A protein surface that mixes hydrocarbon with charge poses a double problem: a binder must cover the nonpolar side chains while leaving the charged ones either paired or in water. The site studied here, a largely helical face of a plasmid stabilization protein from Alphaproteobacteria, was of this kind. All structures and binding outcomes were computed, and none was measured.

The target, possibly one domain of the protein, had the sequence: MTQKITRSPLAIEDMLDIAQYFGDQNSPQTGERFLDAVAKTERALLKMPKMGVRREYEAASLKAMRMMRVDDFKNYLVFYIPSATGIYTVRVLHGAQDIQALFG

The starting design was a 79-residue minibinder: RDPEELRGLIRIASGVPDLRLAVLFVASRRLRRRGFPAEEILEEVAREFGVPDYIEELRRVINSSDEEFREFLEEFERR

The predicted pose of the binder on its target:
């Protein structure tokens, strides 16, 4: 009952950027659908936090990082850290980005 | 300063129920950094959403530092 989804401000900015991109390229409704798809993906991860693929990065705070594809938006990935109290969404990124360079 | 940019960004936040407040806080701060006066942003939020319970919280964080906002957002989402 007390499991929670929390998000870094940078992840929220990622989502807003992508939603605005879809709003510009397709329609405002597509941007809204993207945000709904992220939320749906996060809810699924809350139920099964270890479902995403583990991706270890050098920083100690990022060693538990996992990633999961956003439902219906195949090229977008949710990067998150599971915990005893829920999940923490770290970033939402396009799969073509140089992800190792961003996380280092 | 483009009035359509203000409306457009606030409107994106209105269509995302699970993420709505977090997106709205971030969008409002983005608009503030682009030069919109805080009162203009708060008025548009009120127009789009009525006078929501969180309007005073938004007023407090719209000018906060990035570190203060990160801590606020993480705490806010836990409740």
């Amino acid at each position: 009952m007390t499991q929670k989804i929390t998000r870094s401000p940078l992840a929220i900015e990622d989502m807003l950027d992508i939603a605005q991109y879809f709003g510009d390229q397709n329609s405002p409704q597509t941007g809204e659908r993207f945000l709904d798809a992220v939320a749906k993906t996060e809810r699924a991860l809350l139920k099964m936090p270890k479902m995403g693929v583990r991706r270890e990065y050098e920083a100690a705070s990022l060693k538990a990082m996992r990633m999961m594809r956003v439902d219906d938006f195949k090229n977008y990935l949710v990067f998150y850290i599971p915990s005893a109290t829920g999940i923490y969404t770290v970033r939402v990124l396009h799969g073509a980005q140089d992800i190792q360079a961003l996380f280092g | 300063r483009d009035p359509e940019e203000l409306r457009g960004l606030i409107r994106i936040a209105s269509g995302v129920p699970d993420l709505r407040l977090a997106v709205l806080f971030v969008a409002s701060r983005r608009l503030r950094r682009r030069g919109f006066p805080a009162e203009e942003i708060l008025e548009e939020v009120a127009r789009e959403f009525g006078v929501p319970d969180y309007i005073e919280e938004l007023r407090r964080v719209i000018n906060s530092s990035d570190e203060e906002f990160r801590e606020f957002l993480e705490e806010f989402e836990r409740r």

In the starting model, binder helix 2 lay against the target's I12, E13 and L16, the preceding loop reached L35, and helix 5 covered P9 and the strand around R7. Each step made one substitution in the best design so far and was compared with that design.

The R30N variant was predicted to lose affinity and was set aside. In binder helix 2, R30 had rested on the target's L16 and formed a salt bridge with its D17. Asparagine, shorter and uncharged, probably could not do both, although the variant gave no reliable pose to inspect.

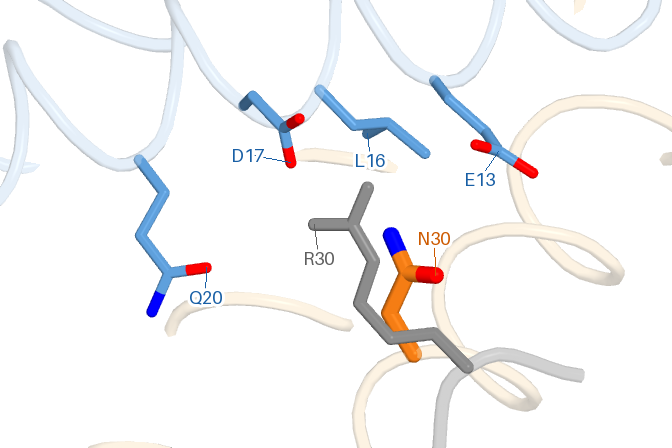
R30N near the target's E13, L16, D17 and Q20, with the old side chain gray, the new one orange and target residues blue. In every panel, a dashed line is a polar contact in that particular model; the text goes by what most predictions agree on, which may be fewer bonds.

The next change was G15S, in binder helix 1. The predicted outcome was an improvement, and serine was carried forward. Glycine had grazed the target's E32 and D36, and serine grazed only E32, while binder E5 gained contact with the target's Q20. These small shifts offered little explanation, though serine may have steadied the helix.

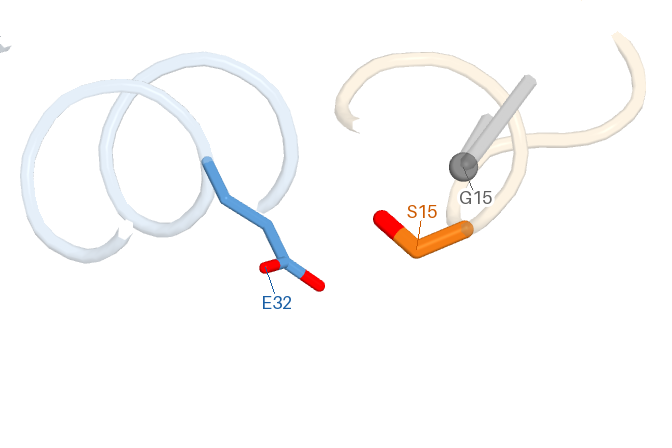
G15S beside the target's E32, with the old binder laid onto the new pose.

The A27F substitution sharply reduced predicted affinity. This helix 2 alanine had only brushed the target's L16. With phenylalanine no pose could be trusted, suggesting that there was too little room for a ring.

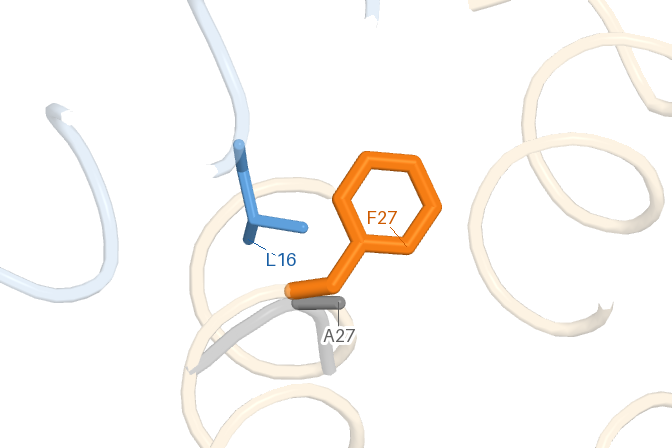
A27F beside the target's L16.

The V16I variant was expected to bind more weakly. Valine, in the loop after binder helix 1, had sat against the target's L35 and D36. Isoleucine added just one carbon, yet left the pose uncertain, perhaps because the fit was already close.

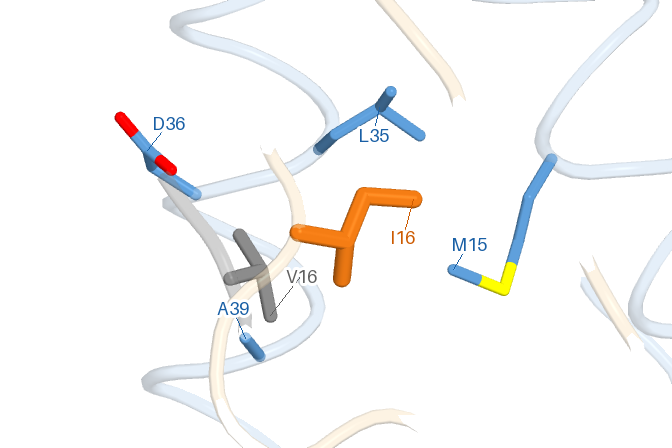
V16I among the target's M15, L35, D36 and A39.

With V23L, in binder helix 2, the predicted outcome was a large improvement, and leucine was retained. Valine had contacted the target's L16, whereas leucine reached both L16 and L35, plausibly joining them in one buried hydrophobic cluster. Binder R11 also gained a salt bridge with the target's E32, and binder L19 met its A39. Contacts from binder E5, R33 and F69 to the target's Q20, E13 and P9, respectively, were lost.

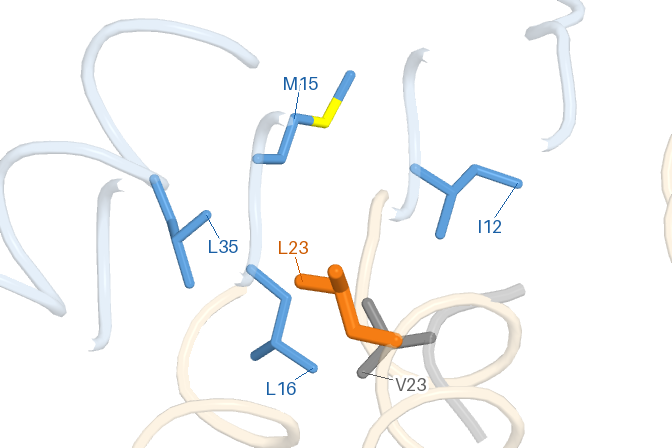
V23L among the target's I12, M15, L16 and L35.

The R79D substitution lowered modelled affinity. The binder's C-terminal residue kept its backbone hydrogen bond to the target's K4, so the contacts did not account for the decline.

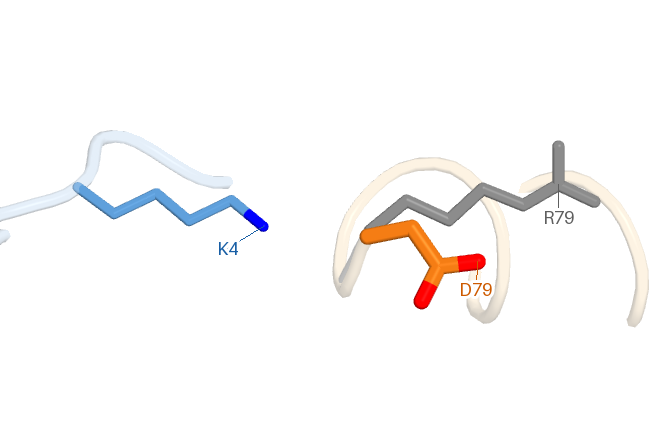
R79D beside the target's K4.

The R11K variant was predicted to lose affinity. Arginine in binder helix 1 had paired with the target's E32, which lysine scarcely reached. Binder I12 also left the target's P28, and binder L73 left the target's I12. As the charge was conserved, arginine's reach and broad hydrogen-bonding group were the likely advantage.

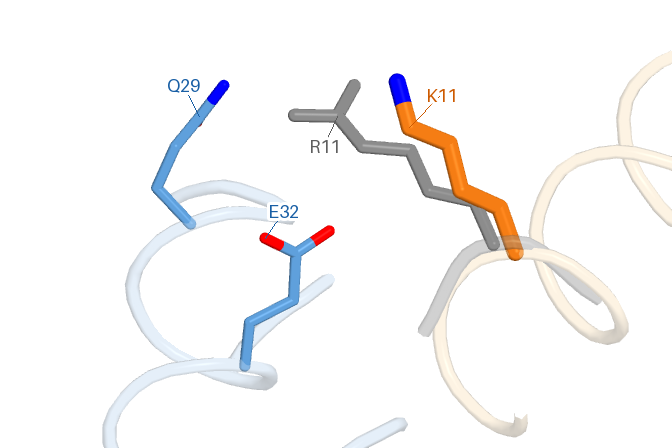
R11K near the target's Q29 and E32.

Another step introduced V16A, and the computed outcome was a steep decline. Alanine kept the target's L35 but lost D36, binder L19 came away from the target's L35 and A39, and binder I12 from its P28. Since isoleucine had also fared worse, this loop position appeared to require a side chain of valine's size.

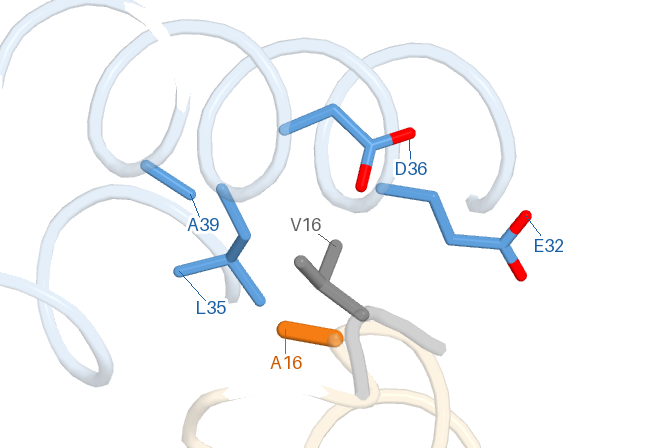
V16A among the target's E32, L35, D36 and A39.

The D18G substitution reduced predicted affinity. This loop aspartate had formed a salt bridge with the target's R43, whereas glycine merely grazed the target's R7, and binder I12 lost the target's P28. Removing the charge pair was the probable cause.

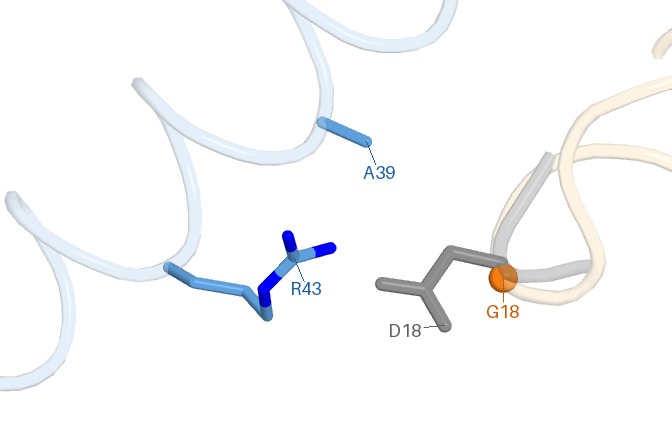
D18G near the target's A39 and R43.

The R79F variant was expected to bind less well. The backbone hydrogen bond to the target's K4 gave way to a glancing contact. Aspartate had kept that bond and still fared worse, so arginine may have contributed something else, such as its positive charge.

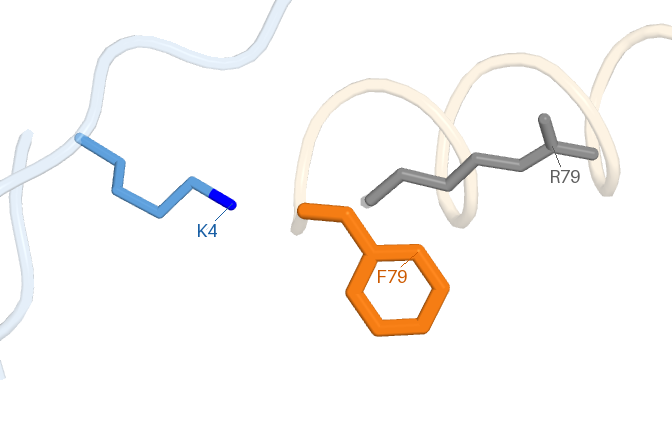
R79F beside the target's K4.

For E48R, the predicted outcome was no real change, and glutamate stayed. Neither side chain at this binder loop position held a lasting contact with the target, consistent with tolerance of the charge reversal. Elsewhere, binder R11 gained packing against the target's E32.

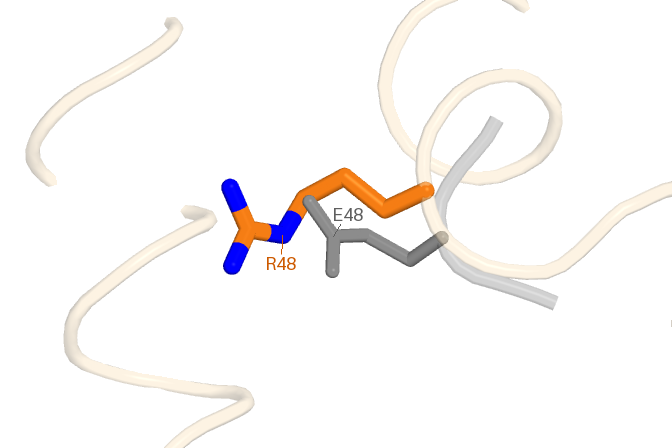
E48R, with no target residue close enough to be drawn.

The E77S substitution was about neutral for modelled affinity and was not adopted. In binder helix 5, glutamate had formed a salt bridge with the target's R7, made hydrogen bonds involving the backbone at the target's K4 and R7, and touched its I12. Serine kept only the bond to the R7 backbone. Binder L23 gained the target's I12, while binder R70 lost its P9. The salt bridge thus seemed to be worth little on balance.

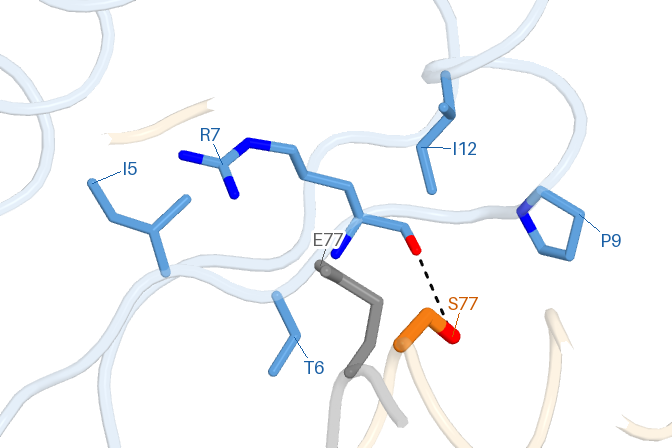
E77S near the target's I5, T6, R7, P9 and I12.

The E77L variant was predicted to gain affinity and became the best design so far. Leucine gave up all of glutamate's polar bonds and settled against the target's P9 and I12, although binder R70 and L73 lost their respective contacts with those residues. Read alongside the serine result, this suggested that covering the nonpolar patch mattered more than pairing with the target's R7.

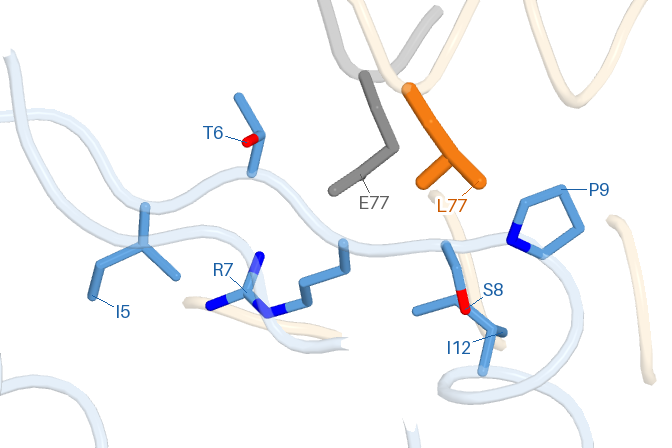
E77L beside the target's stretch from I5 to P9 and its I12.

The binder was next changed by G8R, in helix 1. Predicted binding stayed about the same, and glycine was kept. Glycine had made no steady contact, while arginine paired with the target's D24 and lay on its P28. The cost of desolvating and ordering a long side chain may have cancelled these gains.

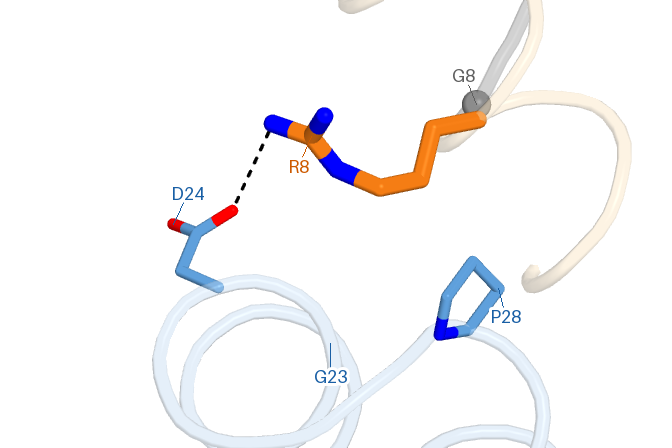
G8R near the target's G23, D24 and P28.

The D18E substitution greatly reduced computed affinity. Glutamate preserved the charge but lost the salt bridge with the target's R43, only skimming its R7 and A39. Together with the glycine result, this implied that the carboxylate had to be precisely placed.

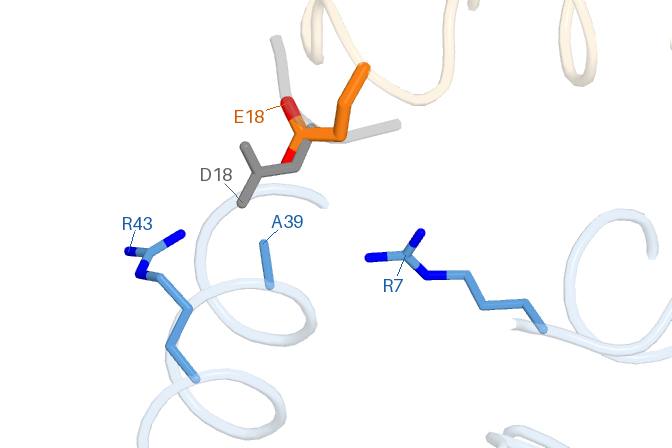
D18E among the target's R7, A39 and R43.

The A22I variant was predicted to lose affinity. Both side chains at this helix 2 position contacted the target's I12, but with isoleucine, binder L19 lost the target's L35. The added bulk may have disturbed the neighbouring packing.

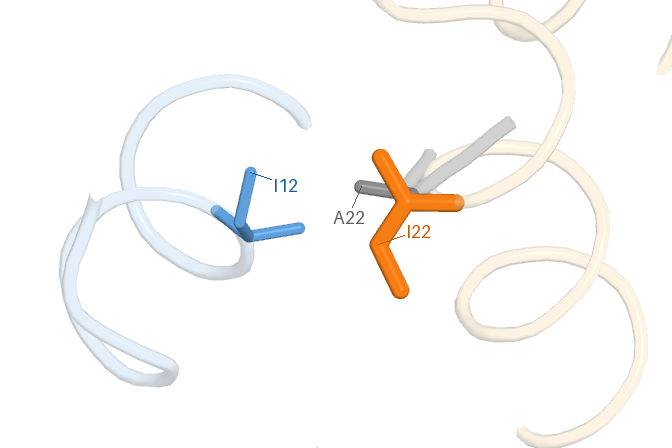
A22I beside the target's I12.

With A22W, the predicted outcome was a large decline. Tryptophan touched the target's T6 and R7 as well as I12, but binder L77 lost the target's P9 and I12, and binder R79 lost its bond to K4. The ring seemed to push the binder's C-terminal end away, again pointing to limited room at this position.

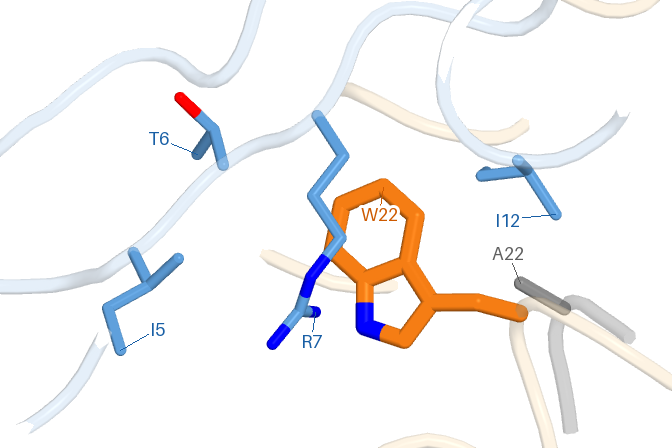
A22W among the target's I5, T6, R7 and I12.

The best design overall carried G15S, V23L and E77L. It had a confidently modelled interface and was predicted to bind far better than the starting design.

Its sequence was: RDPEELRGLIRIASSVPDLRLALLFVASRRLRRRGFPAEEILEEVAREFGVPDYIEELRRVINSSDEEFREFLEEFLRR

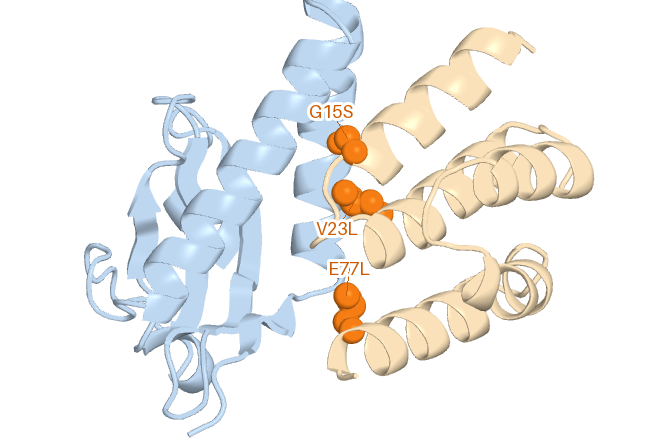
The final complex, with the target pale blue, the binder pale orange and the side chains that differ from the start as orange spheres.

The predictions favored a closely fitted aliphatic core. Leucine at binder position 23 spanned the target's L16 and L35, leucine at 77 covered its P9 and I12, and valine at 16 fitted against its L35, with binder L19, V26 and L73 completing the packing. Serine was preferred to glycine at binder position 15.

Around this core, the models favored charged side chains of the right reach: binder R11 for the target's E32, binder D18 for its R43, and binder R30 for its E13 and D17. Arginine was also preferred at the binder's C-terminus, whereas an added salt bridge from position 8 brought no predicted gain. The changes to avoid were bulk at binder alanines 22 and 27, a larger or smaller residue at 16, and replacements at 11, 18 or 30 that broke the charge pairs, even where the charge itself was conserved.